Shaping a minibinder for PTS sugar transporter subunit IIA

A histidine sits on a strand of the bacterial PTS sugar transporter subunit IIA, in a site it shares with leucines, an isoleucine and several arginines. This protein is the target of a small helical binder. All the structures and binding effects described here come from computation, not from measurement.

Target sequence: MSSSHASIDHEQSDTGHNDTASIDDILPIGHIVLGHSTTSKKRLLEDLAGMFAGEGIDLNARTIFSKLIERENLGSTGIGAGVALPHGRIDGLSTTLAIFMSLTEPLDFDAADKQPVNLVFALLVPEHATDVHLNLLAQLAGLFREPDLRAALTASSSAEEIHALLTGSSSKNTDDAS

Starting binder: MSKKEKKKAIKILQKLFEEVSFDEFLWRAYYEYYPGDEEAKKKYLRLKKKRKAIFKVLMKLKKEVEEMD

Co-folded model of the target and the binder:
């Protein structure tokens, strides 16, 4: 690989497939939770499961929680730099659901860099939507690699601002057009 | 290494650590969705080993800088 933006191994499906779901498609403003208080990774995953279940899908919170914790137990989804991407595959789900959450207190998440997490982007995807799910995870990893984005998300108290930052519609900073 | 040089190395390694950690996460997700893909498994495990090695060096350097303060 000659450059990071040409990291071909995890972006190959981008060029040859219609894995077109975007963050805007899956994250309505009502799914943005500011300043969530929680005490443990398990409690956070339980809270997320309850929020997903409240979205009118025909799945209960216990089932959703079991899929989130099952994935988390394979290895922490705390990927570093204060970010966690909890996710799970659910049989019987017809569309991908997402929740973004900022935490009032940074949470021990057994993250890759052993630093606490304050930014959470959770995904719940249909069992057999593998390419869509991988594409979404790649998009999220790409966004959260940017320190300026992480800082802006952490500093924001506006669900509208967070939504714009995450969906790429935040164009207030036109000076970055180098 | 001077303290200044160690701080510079820490910044470089921290950025590399984050890049490797994000790539490890993606390859782990890929391998879990395609468990018959042994090349994806090898890629994930190689990245995991690399991340752990970088972490060890980072923690050692951070400790050395703290002891110089």
């Amino acid at each position: 690989m000659s450059s990071s933006h040409a990291s071909i191994d995890h972006e190959q499906s981008d060029t040859g497939h219609n894995d077109t779901a975007s963050i805007d498609d899956i994250l309505p403003i009502g799914h943005i939770v500011l300043g969530h208080s929680t005490t443990s990774k398990k409690r956070l995953l339980e809270d997320l499961a309850g929020m997903f279940a409240g979205e009118g899908i025909d799945l209960n919170a216990r089932t959703i929680f079991s899929k989130l914790i099952e994935r988390e137990n394979l290895g922490s989804t705390g990927i570093g730099a204060g970010v966690a991407l909890p996710h799970g595959r659910i049989d019987g789900l017809s569309t991908t659901l997402a929740i973004f959450m900022s935490l009032t207190e940074p949470l021990d998440f057994d993250a890759a860099d052993k630093q606490p997490v304050n930014l959470v982007f959770a995904l719940l995807v249909p069992e057999h939507a593998t390419d869509v799910h991988l594409n979404l995870l790649a998009q999220l990893a790409g966004l959260f690699r940017e320190p300026d984005l992480r800082a802006a998300l952490t500093a924001s108290s506006s669900a509208e601002e967070i939504h714009a930052l995450l969906t790429g519609s935040s164009s207030k900073n036109t000076d970055d057009a180098s | 290494m001077s303290k200044k040089e160690k701080k510079k190395a820490i910044k470089i390694l921290q950025k590399l650590f984050e890049e490797v950690s994000f790539d490890e996460f993606l390859w782990r997700a890929y391998y879990e969705y395609y468990p018959g893909d042994e090349e994806a498994k090898k890629k994930y495990l190689r990245l995991k080993k690399k991340r752990k090695a970088i972490f060890k060096v980072l923690m050692k350097l951070k400790k050395e800088v703290e002891e110089m303060d």

The binder's first helix supplies most of the starting interface. Each step alters the parent sequence, meaning the best design so far, and is judged against it.

1. Would changing tyrosine 30 to phenylalanine strengthen the binder's grip on the target? No, predicted binding stays roughly where it is. Either ring on the first helix rests against the target's Leu134, which suggests that the hydroxyl adds little. The parent sequence keeps Tyr30.

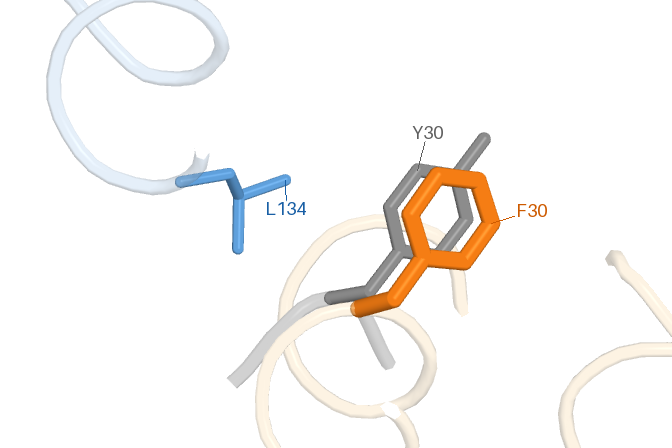
Tyrosine 30 to phenylalanine beside target Leu134, with the old side chain gray, the new one orange and the target blue. Dashes in these pictures mark polar contacts in a single prediction; the text counts only contacts that most of the models share.

2. Does changing serine 21 to glutamate improve, impair or maintain binding? It likely impairs it. Ser21, on the first helix, just grazes the target's Ile79 and Ala112, and the variant cannot be placed reliably. A long, charged side chain may fit poorly so near these loops. Ser21 stays.

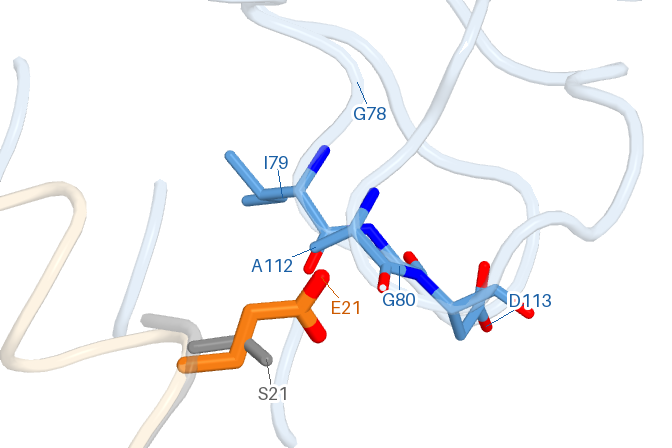
Serine 21 to glutamate, overlaid on the earlier pose, near target Ile79, Ala112 and Asp113.

3. Is the interaction likely to be reinforced by changing phenylalanine 25 to histidine? No, it is predicted to be undermined. From the first helix, Phe25 nestles among the target's Thr77, Ile79, Leu85, His87 and Leu137. The variant's pose is uncertain, but a smaller, polar ring probably suits this largely greasy patch less well. Phe25 stays.

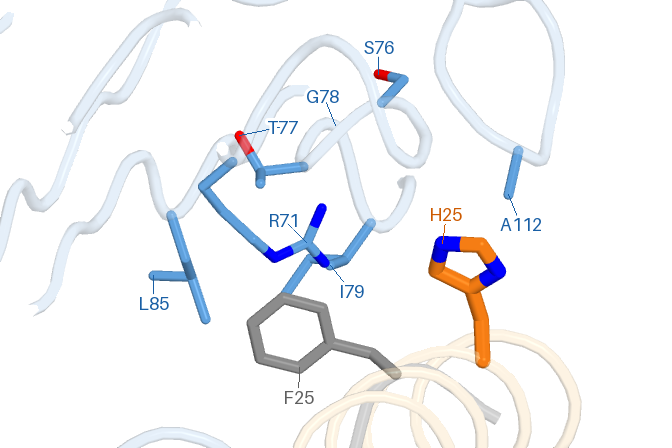
Phenylalanine 25 to histidine, with target Thr77, Ile79 and Leu85.

4. Would skipping the change of tyrosine 33 to lysine mean missing a better binder? No, predicted binding declines. Tyr33, at the end of the first helix, lies against the target's Arg89, Thr130, His133 and Leu134 and hydrogen-bonds to His133. No dependable pose emerges for lysine, which may suffer from losing the ring and bringing positive charge near Arg89. Tyr33 is retained.

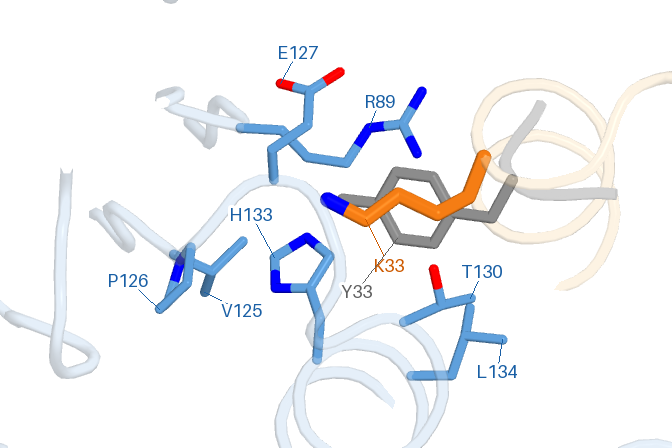
Tyrosine 33 to lysine, overlaid on the earlier pose, among target Arg89, Thr130, His133 and Leu134.

5. Would changing phenylalanine 25 to alanine and phenylalanine 55 to lysine tighten the grip? No, the modelled grip weakens, and the binder's placement becomes unclear. Alanine presumably leaves the hydrophobic patch unfilled, while lysine replaces a second-helix ring that leans on the target's Asp113 and Lys114. Their effects cannot be separated, and neither is kept.

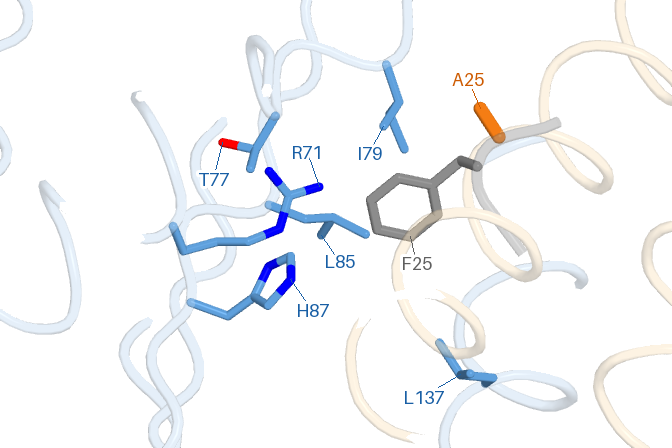
Phenylalanine 25 to alanine, with target Ile79, Leu85, His87 and Leu137.

6. Is changing tryptophan 27 to tyrosine expected to improve, impair or maintain binding? It likely maintains it. Neither ring makes lasting contact with the target from this first-helix position. The binder's Glu32 loses touch with target Leu74, as it also does in step 1, at no apparent cost. Trp27 remains.

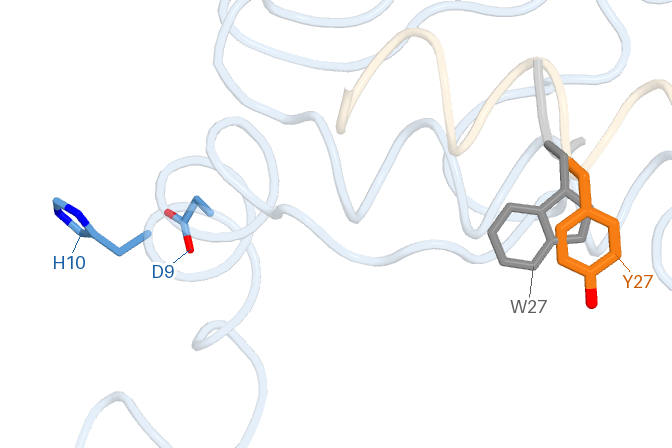
Tryptophan 27 to tyrosine, with the target's Asp9 and His10.

7. Is the interaction likely to be reinforced by changing phenylalanine 25 to tyrosine and tyrosine 34 to tryptophan? No, it is likely undermined. Tyr34, in the loop after the first helix, touches the target's Thr130 and Leu134 and hydrogen-bonds to Asp131. Tryptophan may disrupt that bond, or a hydroxyl at binder position 25 may be costly to bury. With no trustworthy pose, both remain guesses, and the parent sequence stands.

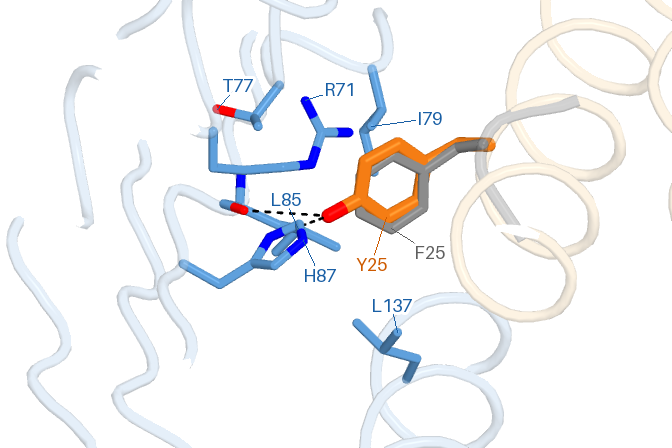
Phenylalanine 25 to tyrosine, near target Ile79, Leu85, His87 and Leu137.

8. Would a better binder be missed by passing over phenylalanine 17 to lysine with glutamate 18 to tryptophan? No, computed binding falls. On the first helix, Phe17 covers the target's Ala112 and Asp113, while Glu18 forms a salt bridge with target Arg150. Both interactions are plausibly disturbed, but the variant has no clear placement and the blame cannot be divided. Neither change is adopted.

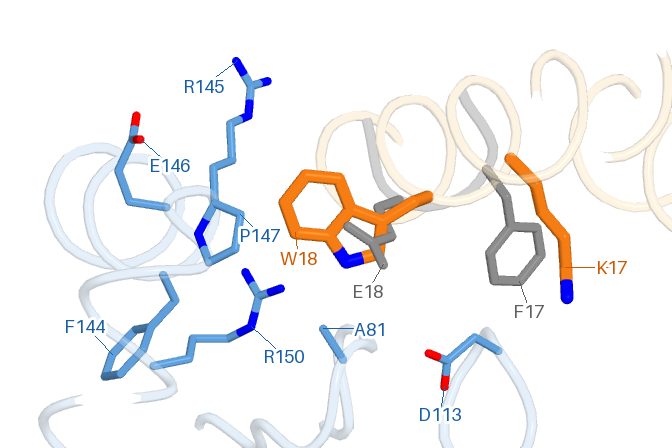
Phenylalanine 17 to lysine and glutamate 18 to tryptophan, with target Asp113, Arg145 and Arg150.

9. Would changing phenylalanine 25 to leucine and glutamate 32 to methionine strengthen the hold? No, the predicted hold weakens, and the pose is unresolved. Glu32, late in the first helix, pairs with the target's Arg71 and touches Leu74. Methionine cannot make that salt bridge, and leucine may fill the hydrophobic patch less fully than a ring. Both changes are discarded.

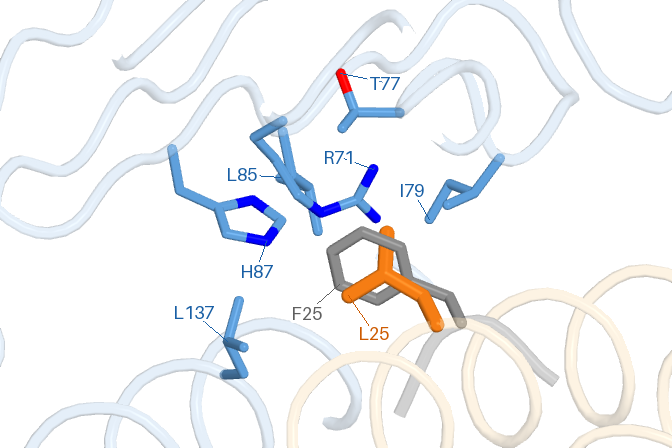
Phenylalanine 25 to leucine, with target Ile79, Leu85, His87 and Leu137.

10. Does changing aspartate 23 to alanine and alanine 29 to glutamate improve, impair or maintain binding? It likely improves it. Both sit on the first helix. Ala29 only brushes the target's Leu134 and Leu137, whereas Glu29 forms a salt bridge with target Arg71, hydrogen-bonds to His87 and lies along Leu137. Ala23 gives up a salt bridge to target Arg145, and the binder's Tyr30 slips off Leu134. The new polar contacts plausibly outweigh these losses, though neither change is tested alone. Both enter the parent sequence.

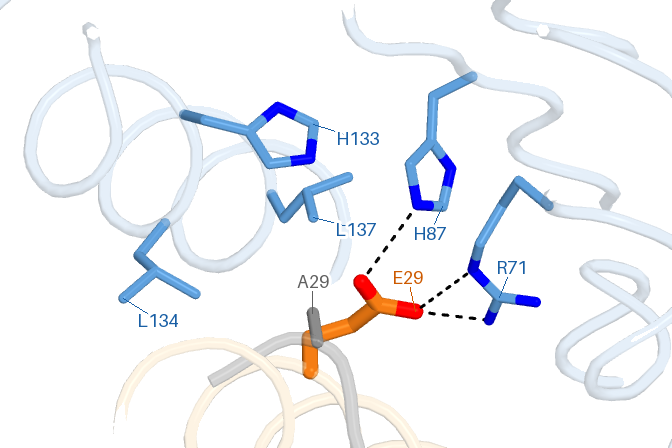
Alanine 29 to glutamate, with target Arg71, His87 and Leu137.

11. Is the interaction likely to be reinforced by changing phenylalanine 55 to leucine? Yes, it is predicted to be reinforced. On the second helix, Phe55 meets the target's Asp113 and Lys114, while Leu55 meets only Asp113. Elsewhere, the binder's Glu29 settles against target His87. The smaller side chain may let the binder seat better, but the contacts do not clearly explain the gain. Leu55 is carried forward.

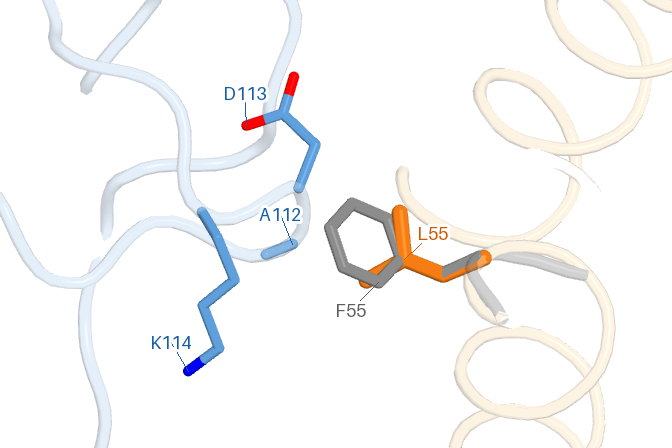
Phenylalanine 55 to leucine, with the old binder overlaid on the new pose, beside target Ala112, Asp113 and Lys114.

12. Would leaving out phenylalanine 25 to valine with glutamate 32 to methionine mean missing a better binder? No, predicted binding drops sharply, and no reliable pose is found. By now the binder's Glu32 only skims the target's Leu74 and Arg89, while Phe25 retains its broad contacts. Suspicion therefore falls on valine, which is short and a poor helix former, although the pairing prevents proof. Neither change is kept.

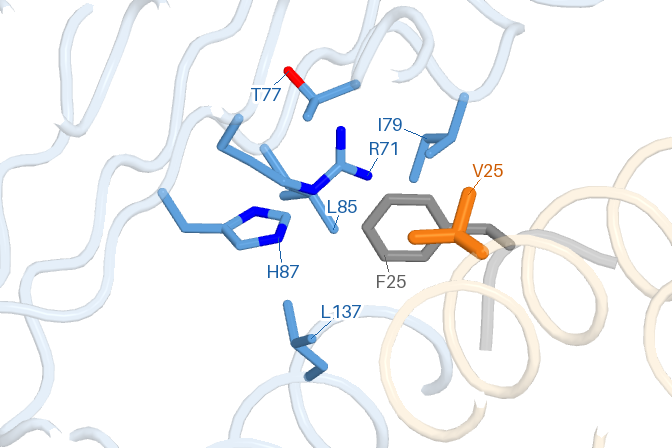
Phenylalanine 25 to valine, among target Ile79, Leu85, His87 and Leu137.

13. Would changing arginine 28 to phenylalanine and glutamate 66 to lysine strengthen the grip? Yes, predicted binding strengthens greatly. Arg28, on the first helix, hydrogen-bonds to the backbone of target Leu74 but holds its positive charge close to target Arg71. Phe28 instead lies against both residues, probably trading repulsion for useful packing. Position 66, on the second helix, makes no lasting target contact before or after, though an indirect contribution cannot be excluded. Both changes join the parent sequence.

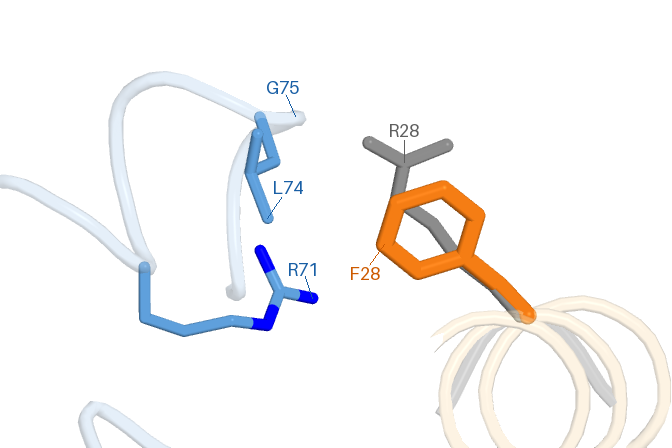
Arginine 28 to phenylalanine, beside target Arg71, Leu74 and Gly75.

14. Is changing glutamate 18 to valine expected to improve, impair or maintain binding? It likely improves it. The binder's Glu18 touches the target's Ala81 and pairs with Arg150, whereas Val18 rests against target Arg145. A salt bridge exposed to water is often worth little, so compact nonpolar contact may serve better here. Val18 is adopted.

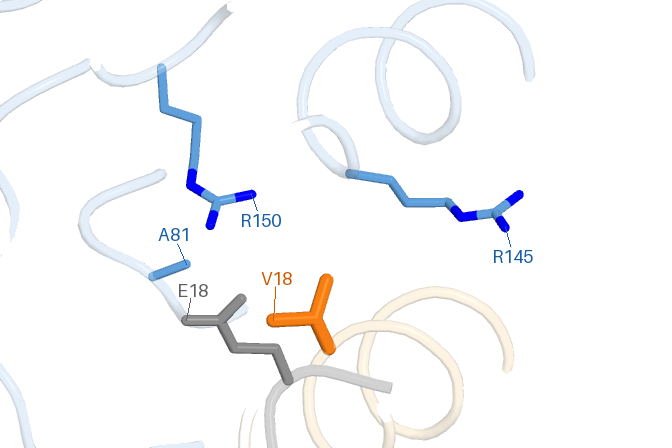
Glutamate 18 to valine, with target Ala81, Arg145 and Arg150.

15. Is the interaction likely to be reinforced by changing phenylalanine 22 to tyrosine and leucine 26 to phenylalanine? No, it is likely left as it is. On the first helix, Tyr22 preserves contacts with the target's Ile79, Ala141, Phe144 and Arg145 and adds a hydrogen bond to the Gly80 backbone. Phe26 keeps target Ala138 but exchanges Leu137 and Ala141 for Leu134. The changes may cancel or may each be neutral, and the parent sequence stands.

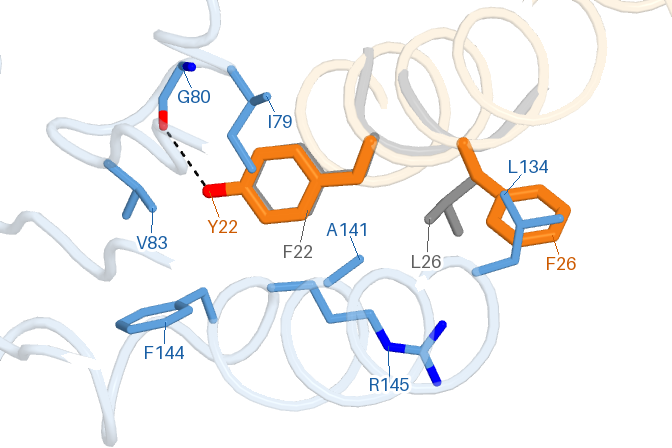
Phenylalanine 22 to tyrosine and leucine 26 to phenylalanine, with target Ile79, Gly80, Leu134, Ala141 and Phe144.

16. Would dropping serine 21 to alanine with glutamate 29 to alanine from the panel mean missing a better binder? No, modelled binding declines. The binder's Ser21 now hydrogen-bonds to the backbone of target Ile79, which alanine's side chain cannot do. Ala29 forfeits the links to target Arg71 and His87. The binder's Glu32 pairs with Arg71 again, apparently without making up the difference. Either loss could matter, and Ser21 and Glu29 both stay.

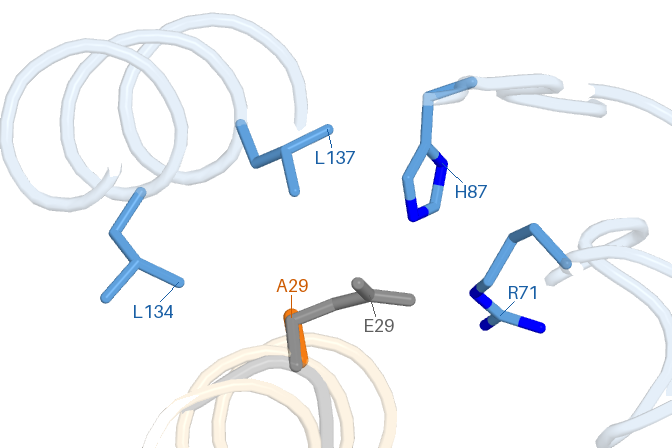
Glutamate 29 to alanine, with target Arg71, His87, Leu134 and Leu137.

The best design is the one from step 14, which has a confidently modelled interface and is predicted to bind far better than the start. It carries Val18, Ala23, Phe28, Glu29, Leu55 and Lys66.

Final binder: MSKKEKKKAIKILQKLFVEVSFAEFLWFEYYEYYPGDEEAKKKYLRLKKKRKAILKVLMKLKKEVKEMD

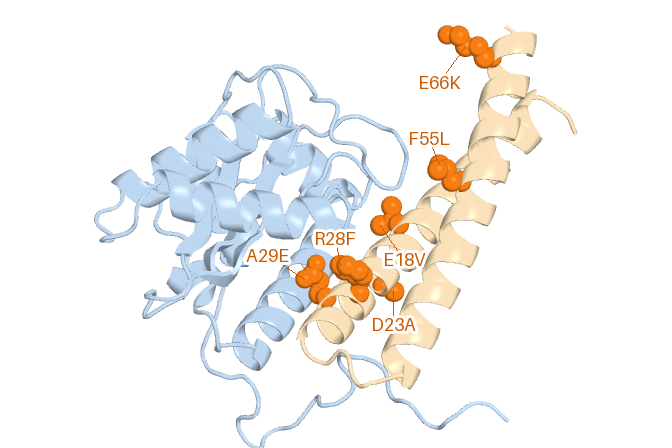
The final complex, with the target pale blue, the binder pale orange and the side chains that differ from the start as orange spheres.

What does this target want from a binder? The predictions favor a hydrophobic helix face centred on Phe25, which meets the target's Ile79, Leu85, His87 and Leu137. The binder's Phe22 and Leu26 extend that face toward target Ala141, and its Tyr33 covers target His133 and Leu134. Near target Arg71, the favored designs offer an uncharged ring at position 28 and a glutamate at 29 that also reaches His87, though both arrive alongside other changes. Modest nonpolar side chains do well at binder positions 18 and 55, and a small hydrogen-bonding serine suits 21.

The predictions argue against glutamate at binder position 21, lysine at 33 and probably positive charge at 28. Above all, they discourage replacing Phe25: histidine alone fares worse, as does every pair of changes that puts alanine, tyrosine, leucine or valine there.